# Fitting a helical minibinder to a Rieske domain-containing protein

The starting design is a 94-residue minibinder that rests three helices against its target, a Rieske domain-containing protein from Crocinitomicaceae. Every structure and binding verdict here comes from computation, not measurement.

Target sequence: MFSDKTKKYRLADSREAFLHDFPATNELAKNFPFGEVLFVKKEKEIYAFINKCPHQGQKMQGCTIENERVMCPVHNYKFSTETGRGHGLYLDFYPLEENEDGFFLCRTYFSWFGE

Starting design: DPEVIRVLRRLEAVINRIYDREEARGAPKETMRFLRLLIMAVQEMQKDVRRRGISDPEVRRYYNLLMAGLRKALSRFGDRELARLIAEYERAAN

Structure prediction before any mutation:
């Protein structure tokens, strides 16, 4: 049966350490093997999602986050920060996790054979 | 094969509609995880068909796995449009 798997990518020694180097623009783009991720700081929250709008592939820098939605800056498509869903499309969000080993980005990926 | 991709897009849309309905009615977490996983499978199949074609031996194996999941969803939800699209997908892929 096909399934999903989760891989963790180390971001920093702690959430606080990660936030220390955050730009004044409150946006930070970082590259991963699966694509570029945009980190957006708003208030005390950090949101992480693929830096590619599912509508037409545009970059997400300059997005707005309000009312639990992220809005693509190009065509104003809105995606739930909880589910990534909106307008019949899906924006990949990545949960962030802090534990005794560090601060991590958690990516769920699809597997045909349970690998 | 543009016909296979077109049917897969329609399957994705129907499964997303079923997902939204089941979420709104408070379906169990297990049901929501199954539907999410099925949506991911349909999306991945579109990528595989675009890159390698429906006749590629590995893509044929994925086809069998996806069909099993789609039939399970049909059994669980009984959706008429899903049934029609599964039949159309089977014809388009074979």
């Amino acid at each position: 049966m096909f399934s999903d798997k989760t891989k963790k990518y180390r971001l920093a020694d702690s959430r606080e350490a990660f936030l220390h180097d955050f730009p004044a623009t409150n946006e930070l783009a970082k590259n991963f093997p699966f694509g570029e991720v945009l980190f957006v700081k708003k208030e005390k929250e950090i949101y992480a999602f693929i830096n590619k709008c599912p509508h037409q592939g545009q970059k997400m820098q300059g997005c707005t986050i309000e009312n639990e939605r992220v809005m693509c800056p190009v065509h104003n498509y809105k995606f739930s920060t909880e589910t990534g869903r909106g307008h019949g499309l899906y924006l990949d969000f990545y949960p962030l996790e802090e534990n005794e080993d560090g601060f991590f980005l958690c990516r769920t990926y699809f597997s045909w054979f349970g690998e | 094969d543009p016909e296979v991709i077109r049917v897969l897009r329609r399957l994705e849309a129907v499964i997303n509609r079923i997902y939204d309905r089941e979420e709104a009615r408070g379906a169990p977490k297990e049901t929501m995880r199954f539907l999410r996983l099925l949506i991911m499978a349909v999306q991945e199949m579109q990528k595989d068909v675009r890159r390698r074609g429906i006749s590629d031996p590995e893509v044929r194996r994925y086809y069998n796995l996806l069909m099993a999941g789609l039939r399970k969803a049909l059994s669980r939800f009984g959706d008429r449009e899903l049934a029609r699209l599964i039949a159309e997908y089977e014809r388009a892929a074979n």

Helix 1 meets the target's loop residue Arg85 through binder Asn16, Tyr19 and Asp20. Helix 2 spans most of the site, touching the target's Tyr90, Phe2, Ser3, Asp4, Phe110 and Trp112. Helix 3 lies against the target's Trp112 and Phe113.

Each candidate is made from, and compared with, the best design so far, called the incumbent. Replacements are always in the binder.

## Around the target's Trp112

Leu66, in binder helix 3, rests against the target's Trp112. True or false: Leu66→Tyr strengthens binding.

Prediction: False; binding is essentially unchanged, and the starting design remains the incumbent. Tyr66 touches the target's Phe2 as well as Trp112, while binder Leu38 and Met40 pick up the target's Phe2 and Tyr109, respectively. A ring apparently fits here, but extra contacts need not bring a benefit.

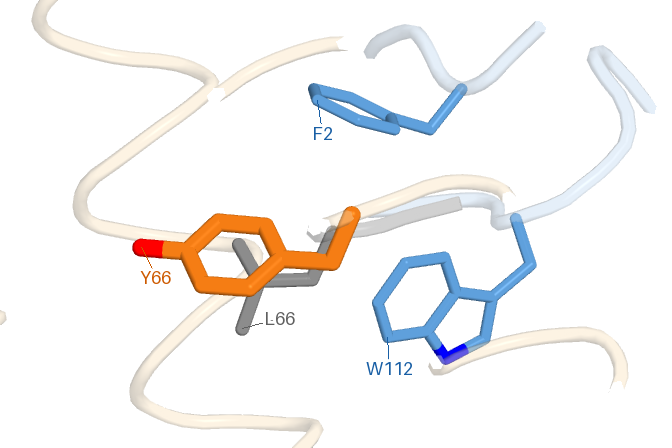
Leu66→Tyr beside target Phe2 and Trp112, with the old side chain gray, the new one orange and target residues blue. Here and below, any dashes link polar atoms that lie close in one sampled model; the discussion ignores those that don't recur across predictions.

Met45 leans on the same target tryptophan from helix 2. Is Met45→Arg likely to strengthen binding?

Prediction: No, it probably weakens it. The candidate has no reliable placement on the target, so its contacts are unknown. A charged group may be hard to accommodate where a nonpolar side chain meets the ring.

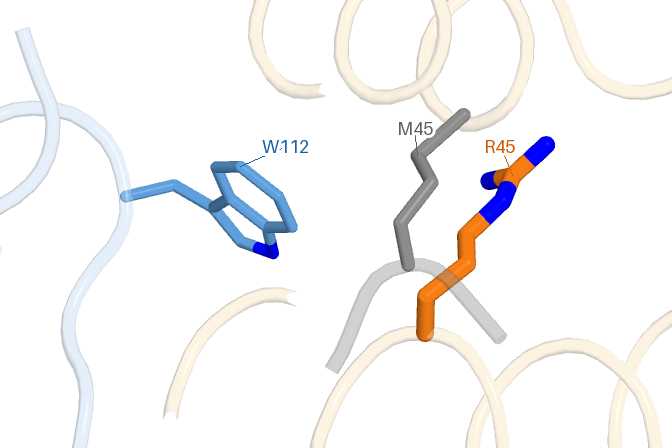
Met45→Arg beside target Trp112.

In helix 2, Arg33 forms a salt bridge with the target's Asp4, and Asp48 hydrogen-bonds to the target's Trp112. Is Arg33→Gln/Asp48→Asn a gain or a loss for binding?

Prediction: Seemingly a loss, with no dependable bound arrangement. Both replacements trade a charge for a neutral amide. Glutamine cannot form the salt bridge, and asparagine may accept the tryptophan's hydrogen bond less well, but their effects cannot be separated.

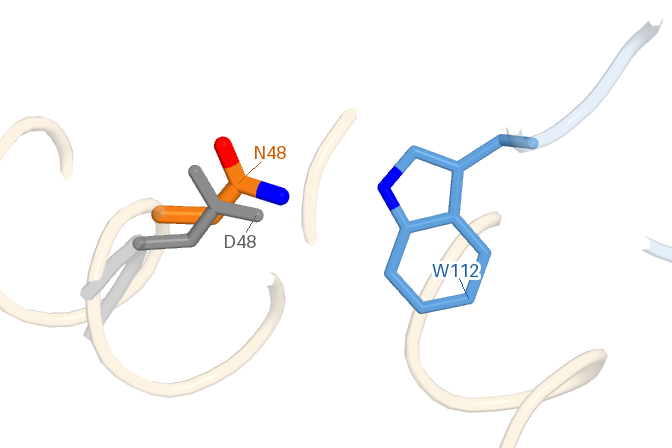
Asp48→Asn beside target Trp112.

## Along helix 2

Binder Arg36 lies against the target's Tyr90 and hydrogen-bonds to it, while binder Glu44 touches the target's Phe110 and Trp112. Does Arg36→Pro/Glu44→Lys make this a weaker binder?

Prediction: Yes, a far weaker binder, and its position on the target is uncertain. Proline lacks the backbone NH that a helix relies on and could distort helix 2. The charge reversal at position 44 may also contribute.

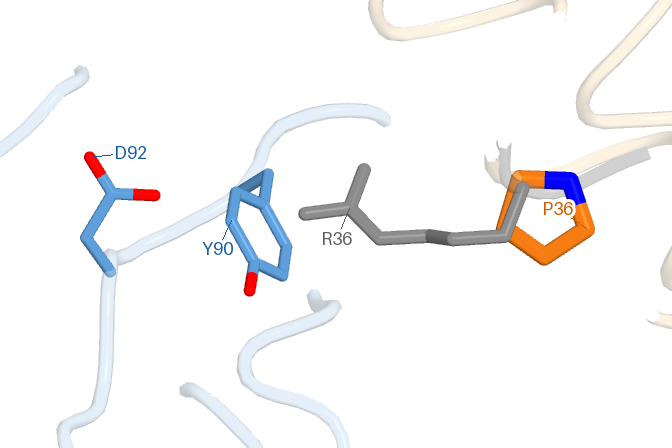
Arg36→Pro, overlaid on the incumbent's pose, with target Tyr90 and Asp92.

Binder Leu37 nestles among the target's Phe2, Ser3, Asp4 and Phe110. Should we expect Leu37→Asn to boost binding?

Prediction: No, expect a decline. No trustworthy pose emerges. Asparagine is close to leucine in size but polar, so it is probably a poor partner for the phenylalanine rings.

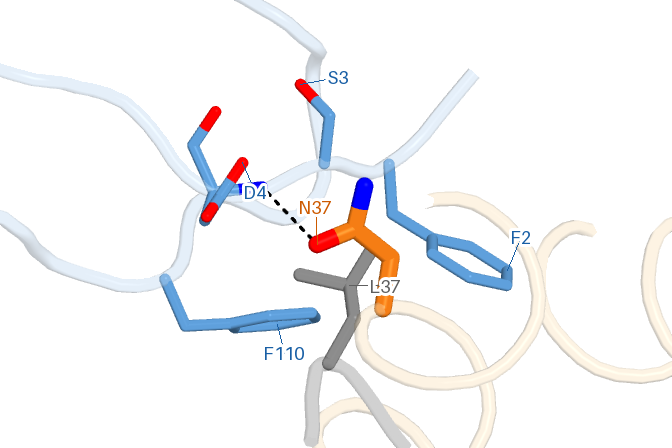
Leu37→Asn among target Phe2, Ser3, Asp4 and Phe110.

The incumbent's Arg36 still touches and hydrogen-bonds to the target's Tyr90. True or false: Arg36→Lys strengthens binding.

Prediction: False; binding stays about the same, and arginine is retained. Lys36 makes both kinds of contact with Tyr90, suggesting that one long, positively charged side chain can stand in for another here.

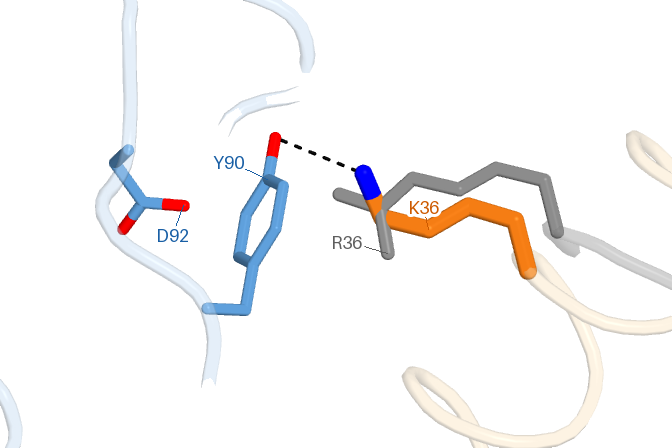
Arg36→Lys with target Tyr90 and Asp92.

## Helices 2 and 3 against the ends of the target chain

In helix 3, Glu58 has no lasting contact with the target, whereas Leu65 lies on the target's Trp112 and Phe113. Is Glu58→Arg/Leu65→Gln likely to strengthen binding?

Prediction: Yes, likely by a large margin, and this candidate becomes the incumbent. Gln65 stays against both rings and adds a hydrogen bond to the backbone of Phe113, while Arg58 finds no steady partner. Elsewhere, binder Tyr19 now touches and hydrogen-bonds to target Tyr90, binder Leu38 reaches target Phe2, and binder Tyr62 leaves target Phe113.

Glutamine plausibly suits a spot that offers both aromatic surface and exposed backbone. Arginine may also be a better electrostatic match for the target's acidic C-terminal end, so neither replacement can take the credit alone.

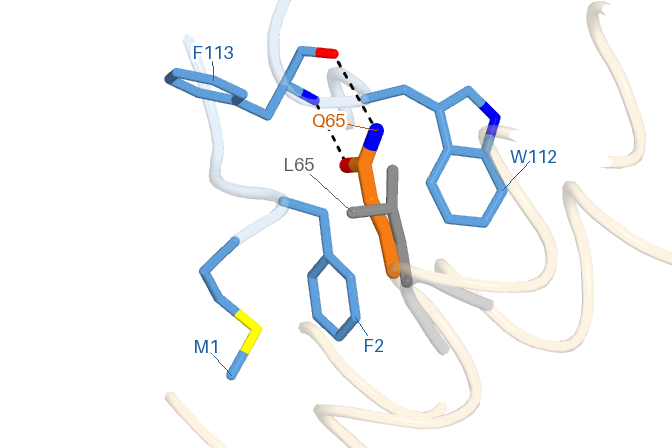
Leu65→Gln with target Met1, Phe2, Trp112 and Phe113.

Leu38, in helix 2, now touches the target's Phe2. Is Leu38→Met a gain or a loss for binding?

Prediction: Seemingly a loss. Met38 still meets Phe2, and binder Leu37 and Met40 gain the target's Phe110 and Tyr109, respectively. However, binder Tyr19 loses its hold on target Tyr90, and binder Ala41 parts from target Trp112. The longer side chain may shift how the whole binder sits.

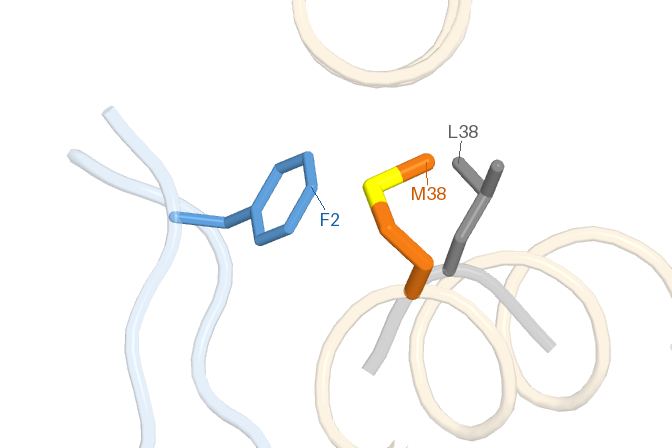
Leu38→Met beside target Phe2.

Binder Leu66 continues to rest on the target's Trp112. Does Leu66→Arg make this a weaker binder?

Prediction: Yes, a much weaker one, with no convincing placement on the target. Since tyrosine is tolerated here in the starting design, charge in a nonpolar spot is a likelier problem than size alone.

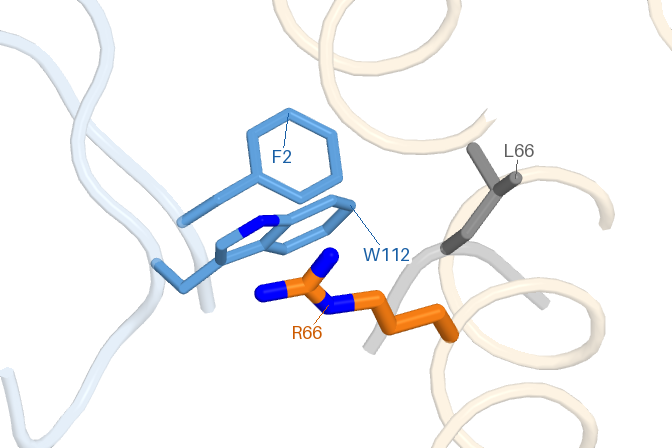
Leu66→Arg, overlaid on the incumbent's pose, with target Phe2 and Trp112.

One turn away in helix 3, Tyr62 also touches the target's Trp112. Should we expect Tyr62→Leu to boost binding?

Prediction: No, expect a steep decline. Leu62 still touches Trp112, so the contacts do not explain the drop. Perhaps a broad, flat ring supports the tryptophan in a way that a short, branched chain cannot.

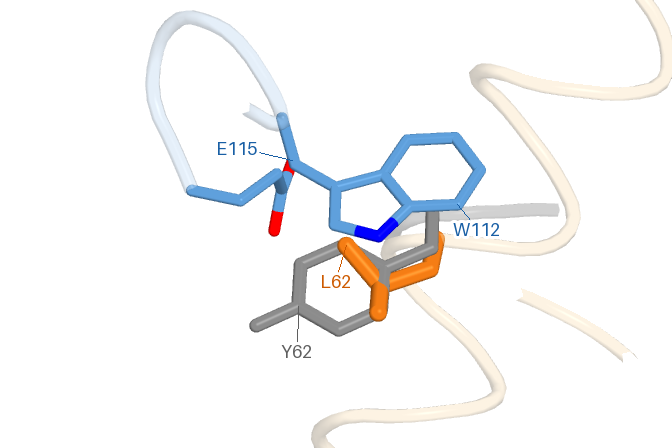
Tyr62→Leu with target Trp112 and Glu115.

In the incumbent, Leu37 sits against the target's Phe2, Ser3 and Asp4, and Tyr62 against the target's Trp112. True or false: Leu37→Tyr/Tyr62→Trp strengthens binding.

Prediction: False; binding gets far weaker, and the complex cannot be modelled with confidence. Both replacements add bulk where the proteins already meet, so crowding is plausible at either position or both.

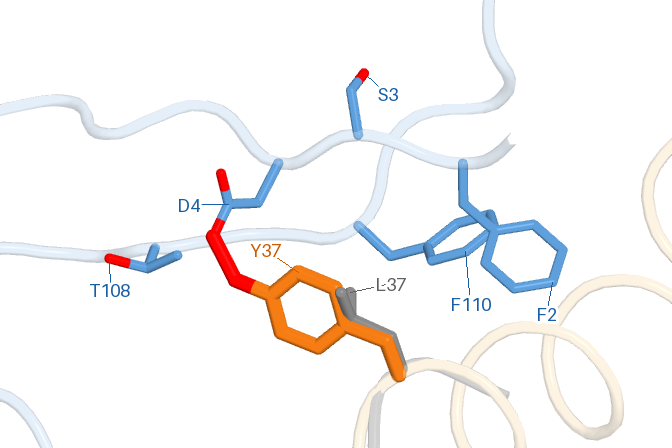
Leu37→Tyr among target Phe2, Ser3, Asp4, Thr108 and Phe110.

## The target's Tyr90 and Trp112 loops

Binder Arg36 now lies against the target's Tyr90 and forms a salt bridge with the target's Asp92. Is Arg36→Met likely to strengthen binding?

Prediction: No, it probably weakens it greatly. Met36 touches the target's Arg85 instead, and binder Tyr19 loses both its packing and its hydrogen bond with target Tyr90. Together with the earlier tolerance of lysine, this suggests that position 36 needs a positive, hydrogen-bonding tip, and that length is not enough.

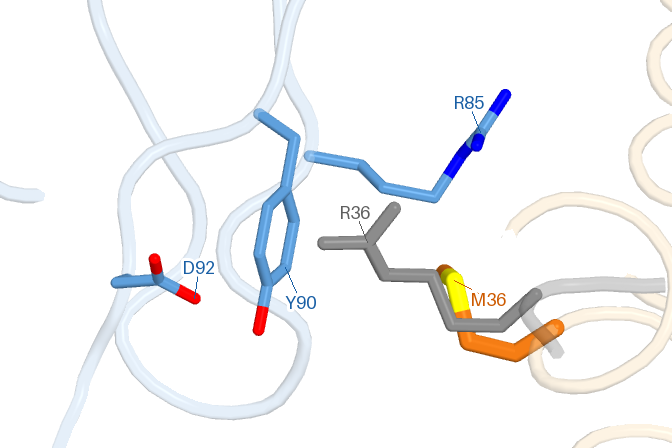
Arg36→Met with target Arg85, Tyr90 and Asp92.

Farther along helix 2, Asp48 hydrogen-bonds to the target's Trp112. Is Asp48→His a gain or a loss for binding?

Prediction: Seemingly a gain, and His48 joins Arg58 and Gln65 in the new incumbent. Histidine keeps the hydrogen bond and also presses against Trp112, although binder Met45 no longer touches that residue. The advantage probably comes from a ring that offers both a polar partner and a flat packing surface.

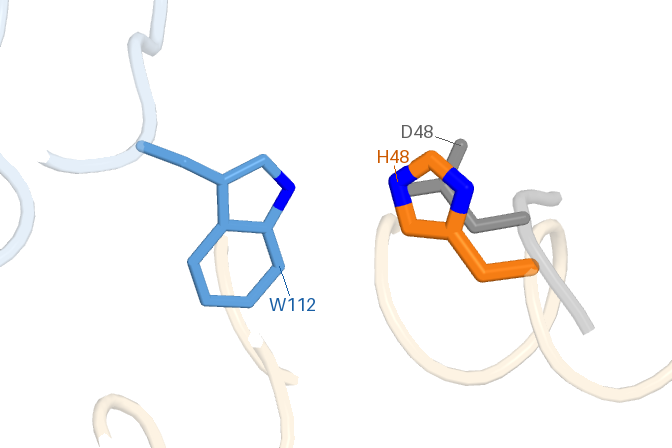
Asp48→His beside target Trp112.

Tyr19, in helix 1, touches the target's Arg85 and Tyr90 and hydrogen-bonds to the latter. Ala68, in helix 3, only grazes the target's Met1. Does Tyr19→Phe/Ala68→Glu make this a weaker binder?

Prediction: Yes, a weaker binder. Phe19 keeps the packing but lacks the hydrogen bond. Binder Glu68 and Phe34 both meet target Met1, and binder Gln65 bonds to the backbone of target Phe2, while binder Leu66 leaves target Trp112. The missing hydroxyl may matter, but so may the rearrangement around helix 3.

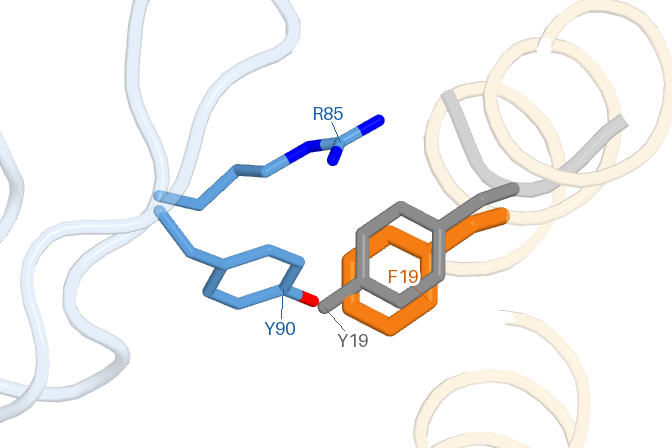
Tyr19→Phe with target Arg85 and Tyr90.

In this incumbent, Tyr62 lies against the target's Trp112 and Glu115 and hydrogen-bonds to the glutamate. Should we expect Tyr62→Phe to boost binding?

Prediction: No, expect a decline. Phe62 touches both residues but cannot make the hydrogen bond, and a new bond from binder Gln65 to the backbone of target Phe2 does not appear to compensate. Because only the hydroxyl is removed, that group probably contributes beyond the ring itself.

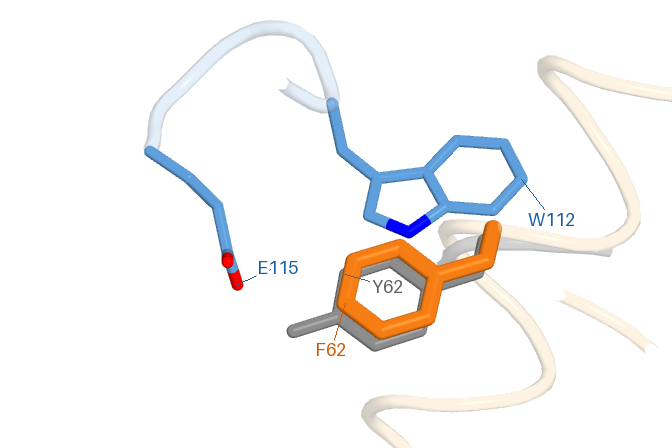
Tyr62→Phe with target Trp112 and Glu115.

Asn16, in helix 1, holds the target's Arg85 through hydrogen bonding that includes the backbone. Ala41, in helix 2, is tucked among the target's Phe2, Phe110 and Trp112. True or false: Asn16→Lys/Ala41→Leu strengthens binding.

Prediction: False; binding gets much weaker, and no credible pose is found. Lysine would bring positive charge up to Arg85, and leucine may overfill the space between the rings. Either could be responsible.

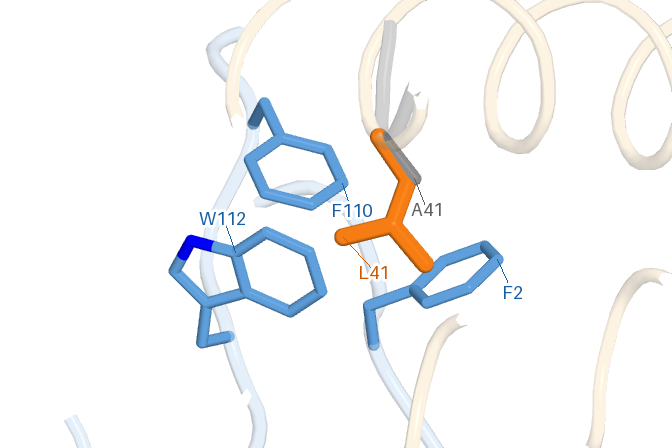
Ala41→Leu, overlaid on the incumbent's pose, with target Phe2, Phe110 and Trp112.

## The whole interface

The best design carries Asp48→His/Glu58→Arg/Leu65→Gln and is predicted to bind far better than the start. In its confidently modelled interface, binder Arg58 forms a salt bridge with target Glu115, and binder Lys72 touches target Met1.

Final design: DPEVIRVLRRLEAVINRIYDREEARGAPKETMRFLRLLIMAVQEMQKHVRRRGISDPRVRRYYNQLMAGLRKALSRFGDRELARLIAEYERAAN

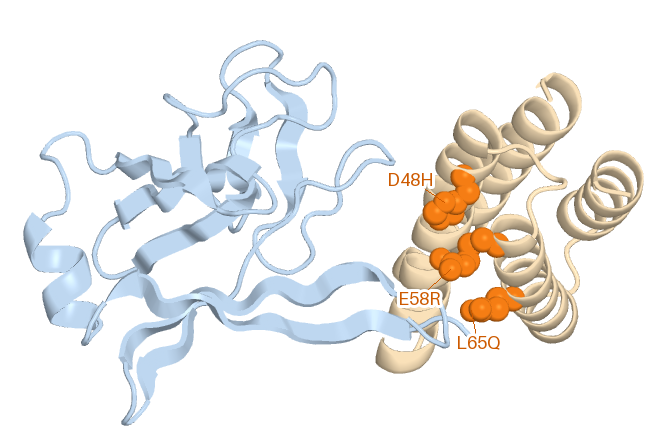
The final complex, with the target pale blue, the binder pale orange and side chains that differ from the start shown as orange spheres.

The predictions favor a binder that surrounds the target's Trp112 and Phe113 with side chains able both to pack and to hydrogen-bond: histidine at 48, tyrosine at 62 and glutamine at 65, the last tested only alongside arginine at 58. Against the target's aromatic rings they otherwise favor largely nonpolar residues, with leucine at 37 and 38 and leucine or tyrosine at 66. Near the target's Tyr90 and Asp92, they favor a long, positive side chain at binder position 36.

The best design also keeps Asn16, Tyr19 and Asp20 around the target's Arg85, Arg33 opposite the target's Asp4, and Met40, the small Ala41 and Glu44 against the target's Phe110, though no candidate isolates their contributions.

The predictions discourage arginine at binder positions 45 and 66, asparagine at 37, methionine at 36 or 38, and removing the hydroxyl or ring of Tyr62. Proline within helix 2 and extra bulk at 37, 41 or 62 also look risky, although that evidence comes only from paired replacements.